Changing a minibinder against a Gemmatimonas lipoprotein

The target was a lipoprotein from Gemmatimonas, possibly just one domain of it: MPHHTTRFLTRCIVAVVGLLSSGCRDATPTMLEPEASRTASTPANCDQVRVETTATLGTIEYAPGQFTVGALPFPATVGGVSGVLGSIVTGLDPSGKTAQGAQHLTLIHFFASEQGGFTTMDRAVCAPAGKDAGTCRVNDVLTVVSGTGVFAGAKGSFRNHGIIDFNTNSLSVSLQGRICHPSL

The starting minibinder: HSLYVKMVFQIKGILAVGGEFKLVDAVLDGYAKGKSITEILERLKELAKGTDAEELVDYIVEKFEKMLKEAQ

Here is the predicted structure of the unmutated complex.
Amino acid sequence: MPHHTTRFLTRCIVAVVGLLSSGCRDATPTMLEPEASRTASTPANCDQVRVETTATLGTIEYAPGQFTVGALPFPATVGGVSGVLGSIVTGLDPSGKTAQGAQHLTLIHFFASEQGGFTTMDRAVCAPAGKDAGTCRVNDVLTVVSGTGVFAGAKGSFRNHGIIDFNTNSLSVSLQGRICHPSL
Amino acid sequence: HSLYVKMVFQIKGILAVGGEFKLVDAVLDGYAKGKSITEILERLKELAKGTDAEELVDYIVEKFEKMLKEAQ
């Protein structure tokens, strides 16, 4: 008789007594495991993606006197679809500098075309690039979180790496990964 | 970059910083369907009505309607 099996059942009973069938049975890592396991099930028709580009940084005033930056839309082909990619910085972690002076960022990327598009949520690091003030080496992990048209229900992940130069408002990056289309 | 593309970029950016990703999707859909800035703004107002995004969308609409008038 495994002891951990007994503890599992006890937790479920507490949940029932509370107001739900699982109040005392705690939403353990076991419940989260089924949702994590779902990531192993990908849609059919996955495409490898490779985009190498230079782009211009644009500035966005998202509230009076409050500014951020992103890549102005540039031509790209993703999953055989021609359109534009762009990005927006959505946050800086105020405590997020490493001992080496690297800045943690959150971003989104978006792809738009006449056939549909998608949006990613990103976590990135912007580390000092040599001695140049105002430049960073970016490493960005992107996760597809929504899609429209031919990308409705799409799943995927990418890595994006390269140089951002805030002195010239430019970036040079390589984006690689895959996107899986649910529709055939 | 055309003025249209720059305006779409700015509208998406403001919505993204505001955490309104469903509205970002609506802008992408409008762009893909060839909708004008005015049509995109009208759709955003419709979707945001009665939601927590209404104030942010009102800011966007005011800003970009003014910008369109000045571009005339």

All structures and binding outcomes here came from computation, not measurement.

Step 1. Phe9Ser and Tyr59Lys were made together. Binder Phe9, in helix 1, lay against target Gly58, Ile60, Gly70, Ala71, Leu72, Pro73 and Ile88, while Tyr59, in helix 4, grazed target Glu61 through Pro64. The pair was predicted to destabilize the complex relative to the starting baseline. The variant could not be placed reliably on the target. Losing aromatic surface was a plausible cause, though the two changes could not be separated.

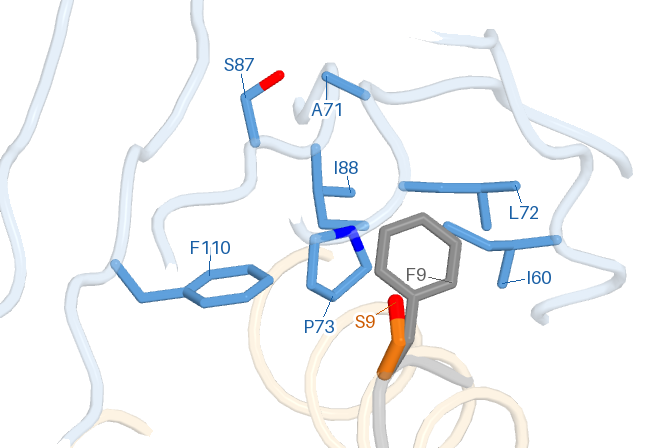
Phe9Ser overlaid on the earlier pose near target Ile60, Pro73 and Ile88, with the old side chain gray, the new one orange and target residues blue. Each close-up shows one of several predicted models, with close polar atoms joined by dashes; the text counts only contacts that most of the models share.

Step 2. Gln10Asn shortened a helix 1 side chain that hydrogen-bonded to the backbone of target Thr59 and touched target Ile60. This was predicted to destabilize the complex. No trustworthy binding pose emerged, so any explanation was tentative: asparagine may have been too short to reach, and it also favors helices less than glutamine.

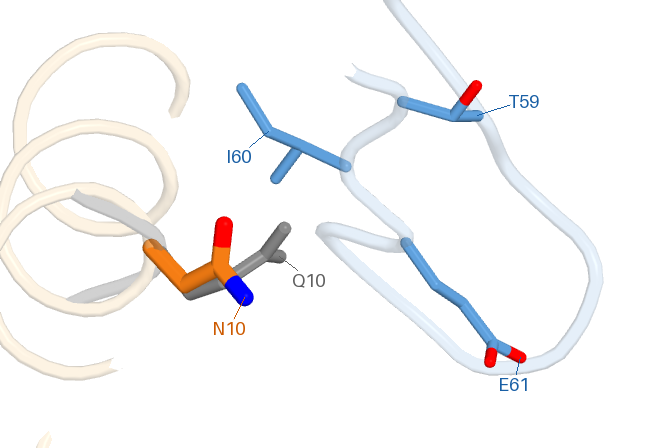
Gln10Asn overlaid on the earlier pose beside target Thr59, Ile60 and Glu61.

Step 3. Gly13Ser and Gly18His, in helix 1, were combined with Tyr59Trp. Binder Gly13 had skimmed target Ile60 and Ile88, Gly18 had no consistent partner, and Tyr59 only brushed target Glu61 through Pro64. The combination was predicted to stabilize the complex greatly and became the baseline. The binder settled into a different position, with Ser13 against target Ile88 and Phe110, His18 against target Leu9 and Cys12, and Trp59 across target Phe8 and Glu61 through Pro64. Binder Ala16 also reached target Phe110. Replacing glycines probably firmed up the helix, and the larger ring offered more surface, but no single change could take the credit.

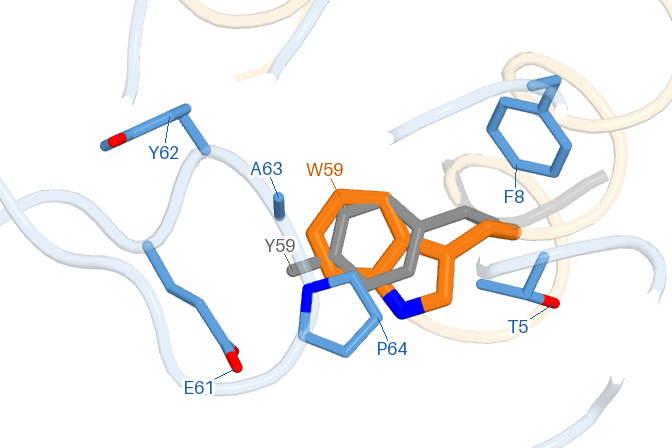
Tyr59Trp near target Phe8 and Glu61 through Pro64, with the old binder overlaid on the new pose.

Step 4. Glu55Gln removed the charge from a helix 4 residue that formed a salt bridge with target Arg7 and touched target Phe8. The prediction was that this would destabilize the complex. Gln55 kept only a glancing contact with Phe8. Because the two side chains are nearly the same size, the lost charge pairing was the likeliest reason.

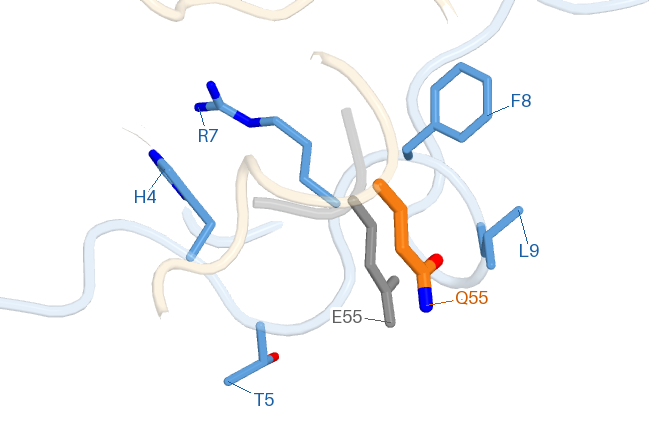
Glu55Gln beside target Arg7 and Phe8.

Step 5. His1Leu changed the loop residue at the binder's N-terminus, where histidine hydrogen-bonded to the backbone of target Pro73 and rested on target Phe74 and Pro75. Leucine was predicted to stabilize the complex and was carried forward. It gave up the hydrogen bond but made nonpolar contact along Pro73, Phe74 and Pro75. On a patch of proline and phenyl rings, hydrophobic coverage was apparently worth more than the polar interaction.

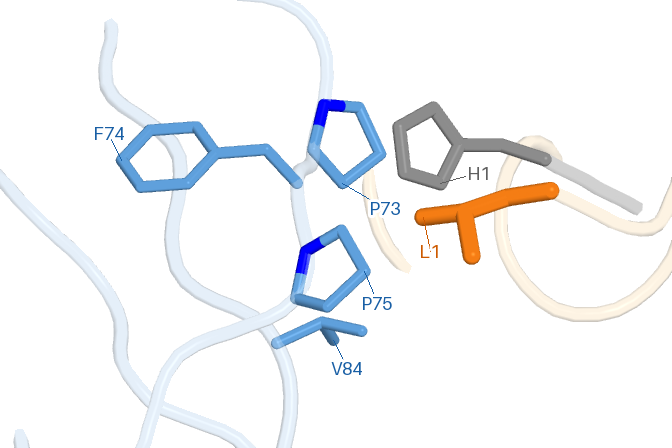
His1Leu beside target Pro73, Phe74, Pro75 and Val84.

Step 6. Ala16Asn altered a helix 1 position that sat against target Ile108 and Phe110. This change was predicted to destabilize the complex severely. Asn16 still touched Ile108 but lost Phe110. Binder Val5, Ser13 and Val24 also lost contacts, although Lys12 gained a hydrogen bond to target Thr119. A bigger, polar side chain probably fitted poorly where the helix ran close to the hydrophobic face of the target's strands.

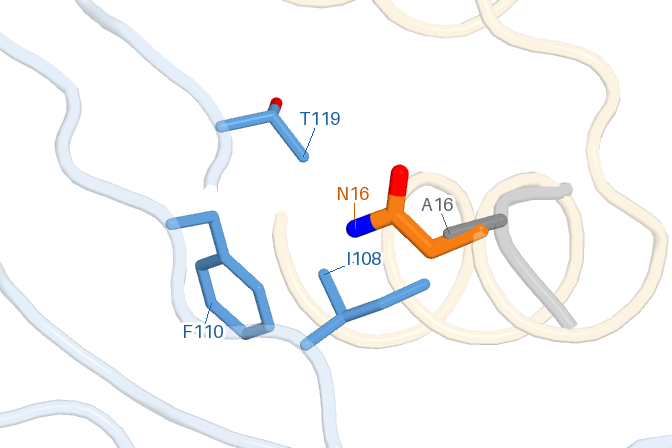
Ala16Asn near target Ile108, Phe110 and Thr119.

Step 7. Ser13Asp, His18Phe and Leu56Met came as a set. In the baseline, Ser13 touched target Ile88, His18 hydrogen-bonded to the backbone of target Tyr62, and Leu56, in helix 4, had no regular target contact. Together they were predicted to destabilize the complex strongly. Asp13 stayed against Ile88, Phe18 touched Tyr62 without the hydrogen bond, and Met56 remained uninvolved. Binder Val17 lost Ile88. Either the charge beside a hydrophobic residue or the missing hydrogen bond could have been responsible.

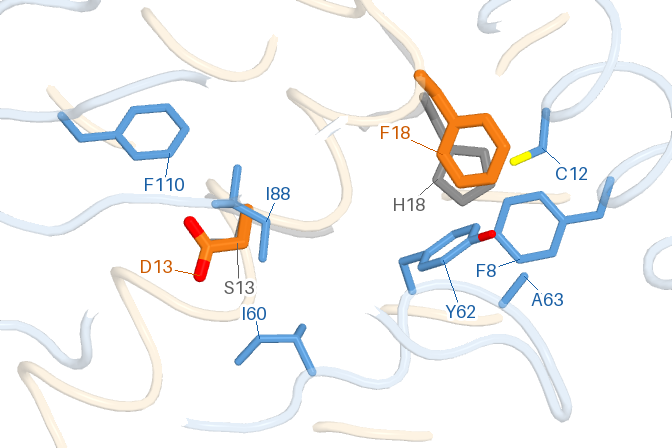
His18Phe and Ser13Asp near target Tyr62, Ile88 and Phe110.

Step 8. Gln10Glu was paired with Phe21Met. By then binder Gln10 made only faint contact with target Ile60, while Phe21, in helix 2, touched target Ile108, Thr119 and Met121. The pair was predicted to stabilize the complex, and both changes entered the baseline. Glu10 rested against Ile60, Met21 kept only Ile108, and binder His18 added nonpolar contact with target Tyr62. A flexible methionine may have let helix 1 seat better, but the contacts gave no clear explanation.

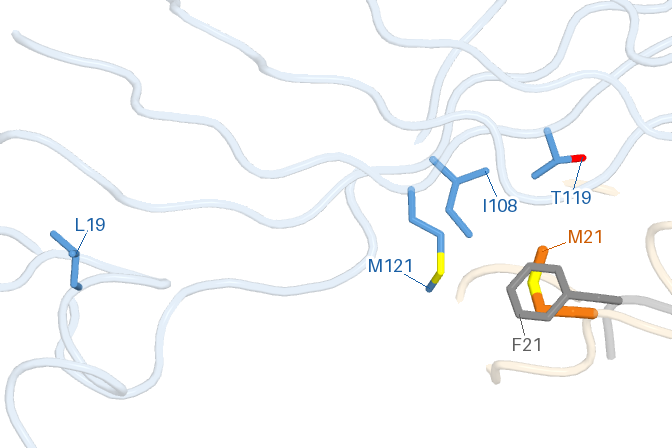
Phe21Met near target Ile108, Thr119 and Met121.

Step 9. Ala32Arg and Trp59Tyr acted on separate helices. Binder Ala32, in helix 2, lightly touched target Ser113, Glu114 and Gly116, and Trp59 covered target Glu61 through Pro64. The two changes were predicted to destabilize the complex by a wide margin. Arg32 reached target Gln115, Gly116 and Gly149. Tyr59 hydrogen-bonded to the Glu61 backbone and still touched Tyr62 through Pro64. The smaller ring may have covered that stretch less well, though the arginine could also have contributed.

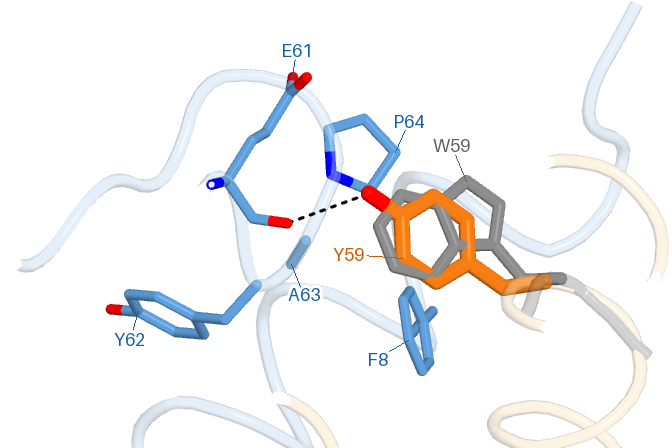
Trp59Tyr near target Glu61 through Pro64, with the old binder overlaid on the new pose.

Step 10. Glu10Lys, Lys12Trp and Ala16Gln all fell in helix 1. Binder Glu10 had touched target Ile60, and both Lys12 and Ala16 had touched target Phe110. The set was predicted to destabilize the complex. With the binder repositioned, Lys10 found no lasting partner, Trp12 stayed on Phe110, and Gln16 traded Phe110 for a hydrogen bond to target Thr119. The loss of Phe110 echoed step 6, suggesting that position 16 again contributed, although the other changes clouded the comparison.

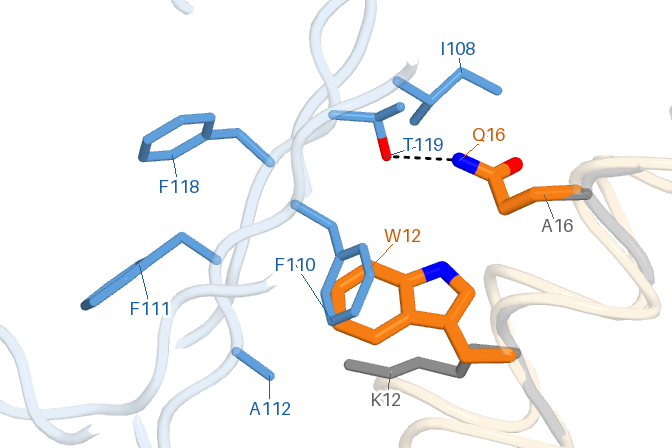
Lys12Trp and Ala16Gln near target Ile108, Phe110 and Thr119, with the old binder overlaid on the new pose.

Step 11. Leu1Arg replaced the binder's terminal leucine, which lay across target Pro73, Phe74, Pro75 and Val84. Arginine there was predicted to destabilize the complex. It made no sustained contact with the target, and a new contact between binder Glu55 and target His4 did not compensate. As in step 5, this patch seemed to prefer a nonpolar partner, presumably because a charged group is better off in water.

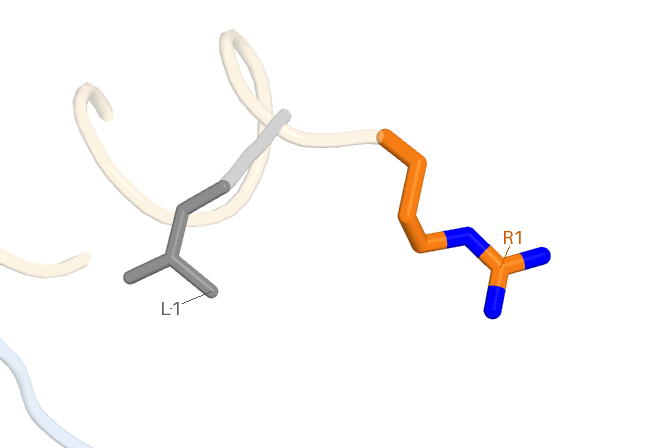
Leu1Arg, with the old binder overlaid on the new pose and no target residue near enough to draw.

Step 12. Trp59Glu swapped the ring covering target Glu61, Tyr62, Ala63 and Pro64 for an acid. On its own, this was predicted to destabilize the complex sharply. Glu59 did not engage the target, and the salt bridge from binder Lys63 to target Glu61 disappeared too. The change removed a broad surface and brought like charges near each other, and both effects probably mattered.

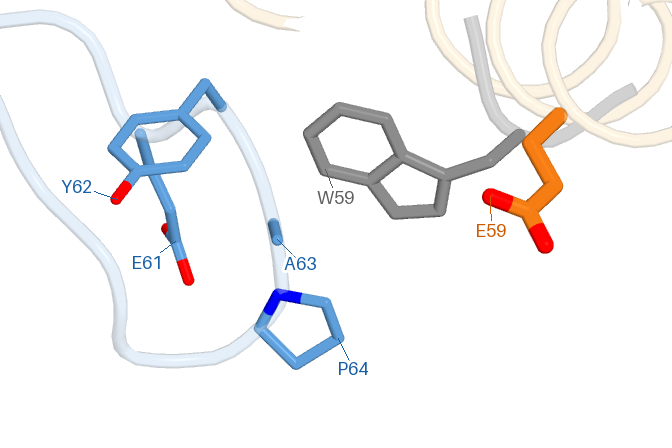
Trp59Glu beside target Glu61, Tyr62, Ala63 and Pro64.

Step 13. Lys12Pro, Ser13Val and Ala16Lys changed the middle of helix 1, where Lys12 and Ala16 met target Phe110 and Ser13 met target Ile88. The trio was predicted to destabilize the complex substantially. The binder moved, leaving Pro12 on Phe110, Val13 on Ile88 and Phe110, and Lys16 against target Ile108 and hydrogen-bonded to target Thr119. Binder Leu1, His18 and Tyr31 lost contacts. Proline tends to disrupt helices, and a long charged residue at position 16 may have added to the problem.

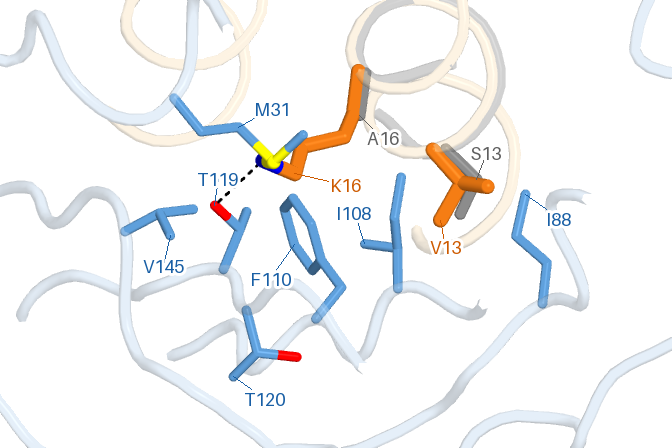
Ala16Lys and Ser13Val near target Ile88, Ile108, Phe110 and Thr119, with the old binder overlaid on the new pose.

Step 14. His18Phe was tried with Leu56Val. Binder His18 both touched target Tyr62 and hydrogen-bonded to its backbone, whereas Leu56 merely grazed it. These changes were predicted to destabilize the complex heavily. Phe18 contacted target Phe8, Arg11, Cys12 and Tyr62, and Val56 and Trp59 also reached Phe8, but binder Leu1 lost target Pro75 and Val5 lost target Val84. As in step 7, phenylalanine could not supply the hydrogen bond, which pointed to its value without isolating it.

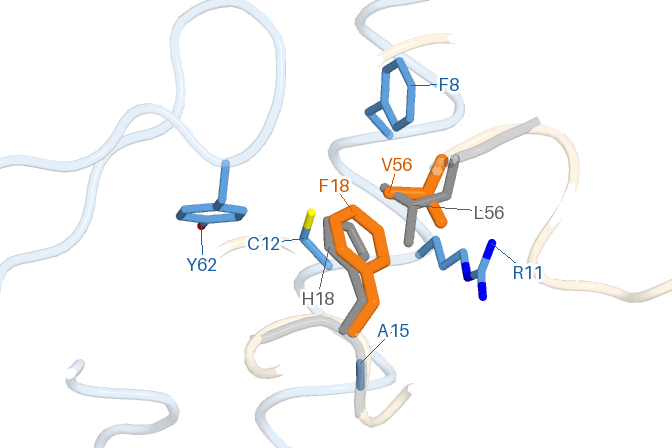
His18Phe and Leu56Val near target Phe8, Arg11, Cys12 and Tyr62, with the old binder overlaid on the new pose.

Step 15. Ala32Val enlarged the helix 2 residue that skirted target Ser113, Glu114 and Gly116. Valine was predicted to destabilize the complex. It touched target Gln115 and Gly116, while binder Glu10 lost target Ile60. Valine branches close to the backbone, which suits helices poorly, and this polar edge may have offered little hydrophobic reward in return.

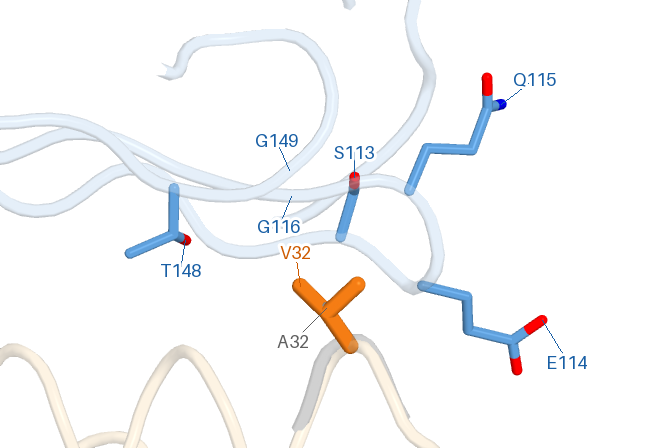
Ala32Val near target Ser113 through Gly116, with the old binder overlaid on the new pose.

Step 16. Phe9Ile, Leu56Arg and Lys63Met were introduced at once. Binder Phe9 sat against target Pro73, Gly86, Ser87 and Phe110. In helix 4, Leu56 brushed target Tyr62 and Lys63 formed a salt bridge with target Glu61. The combination was predicted to destabilize the complex greatly. Ile9 touched target Pro73, Val84 and Phe110, but neither Arg56 nor Met63 held on to the target. The lost ring and the lost salt bridge were both plausible causes.

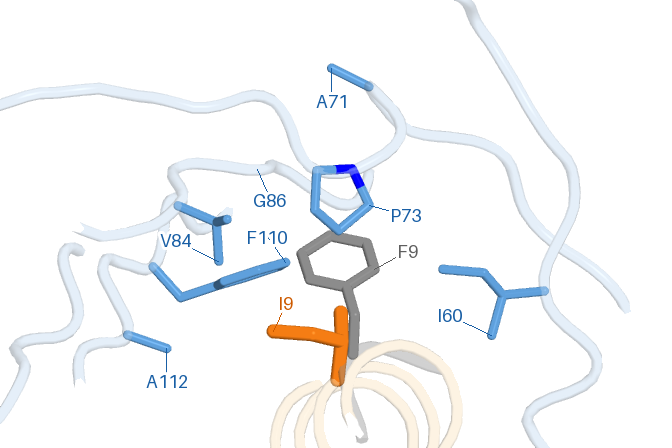
Phe9Ile near target Pro73, Val84, Gly86 and Phe110.

Step 17. Ala32His put a polar ring where the binder's alanine had just brushed target Ser113, Glu114 and Gly116. It was predicted to leave the stability of the complex essentially unchanged, so the baseline kept alanine. His32 contacted target Glu114, Gln115 and Gly116 and hydrogen-bonded to the Gly116 backbone. Size alone was therefore unlikely to explain step 15, and the new interactions may simply have replaced ones with water.

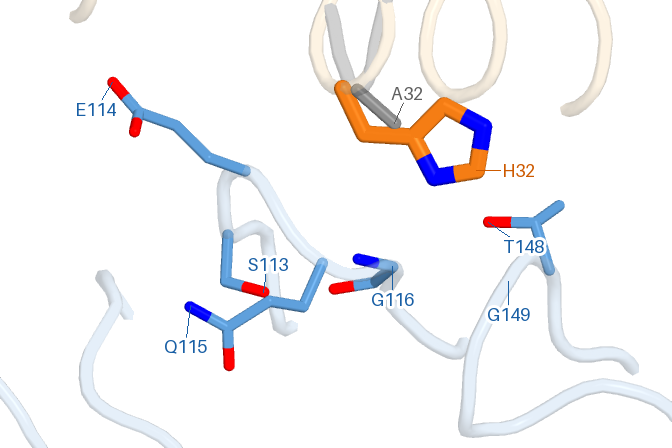
Ala32His near target Glu114, Gln115 and Gly116, with the old binder overlaid on the new pose.

Step 18. Lys12Met replaced the helix 1 lysine that lay against target Phe110. This change was predicted to stabilize the complex strongly and became the baseline. Met12 kept the Phe110 contact, while binder Met21 gained target Thr119 and Leu28 gained target Phe118. Methionine offers similar reach without a charge to bury, which probably let the neighboring helix settle closer. Tryptophan and proline had also removed that charge, but they differ greatly in shape and had come with other changes.

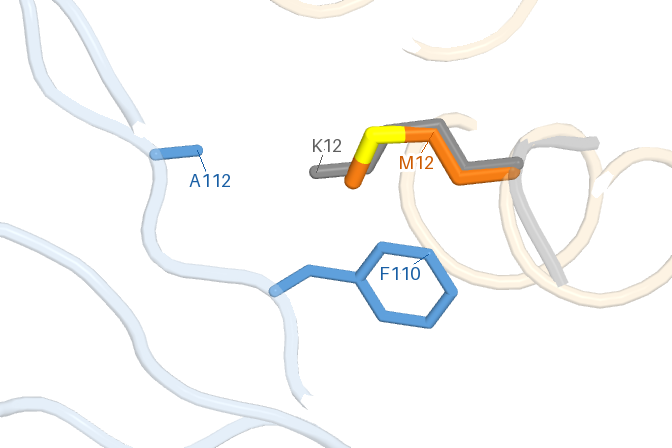
Lys12Met beside target Phe110 and Ala112.

The best design overall came from step 18 and carried His1Leu, Gln10Glu, Lys12Met, Gly13Ser, Gly18His, Phe21Met and Tyr59Trp. Its interface was modelled with confidence, and its complex was predicted to be far more stable than the starting one.

Its sequence: LSLYVKMVFEIMSILAVHGEMKLVDAVLDGYAKGKSITEILERLKELAKGTDAEELVDWIVEKFEKMLKEAQ

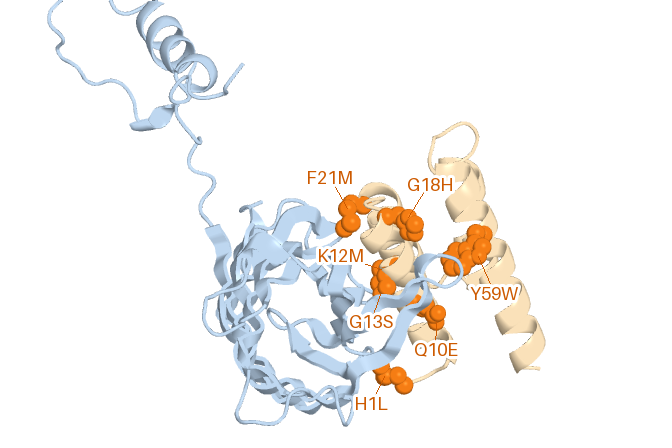
The whole final complex, with the target pale blue, the binder pale orange and the side chains that differ from the start as orange spheres.

The predictions favored mostly nonpolar coverage of the target's strands around Ile88, Ile108 and Phe110. The binder supplied it with aromatic Phe9, flexible Met12 and small Ala16, supported by Ser13, Val17, Met21, Val24 and Leu28. A hydrophobic residue at binder position 1 suited target Pro73 through Pro75, and the broad ring of Trp59 suited target Glu61 through Pro64.

Around that core, the favored designs kept binder His18 hydrogen-bonded to the target Tyr62 backbone, Asp25 hydrogen-bonded to target Ser146, Lys63 paired with target Glu61, and Glu10 beside target Ile60. An acid at binder position 55 was also preferred, although its salt bridge was not among the final contacts.

Single changes argued against arginine at binder position 1, asparagine at 10 or 16, lysine at 12, valine at 32 and glutamate at 59. Combined changes more tentatively argued against removing Phe9 or His18, putting proline in helix 1, or placing long polar residues at 16. Extra contacts from position 32 brought no predicted gain.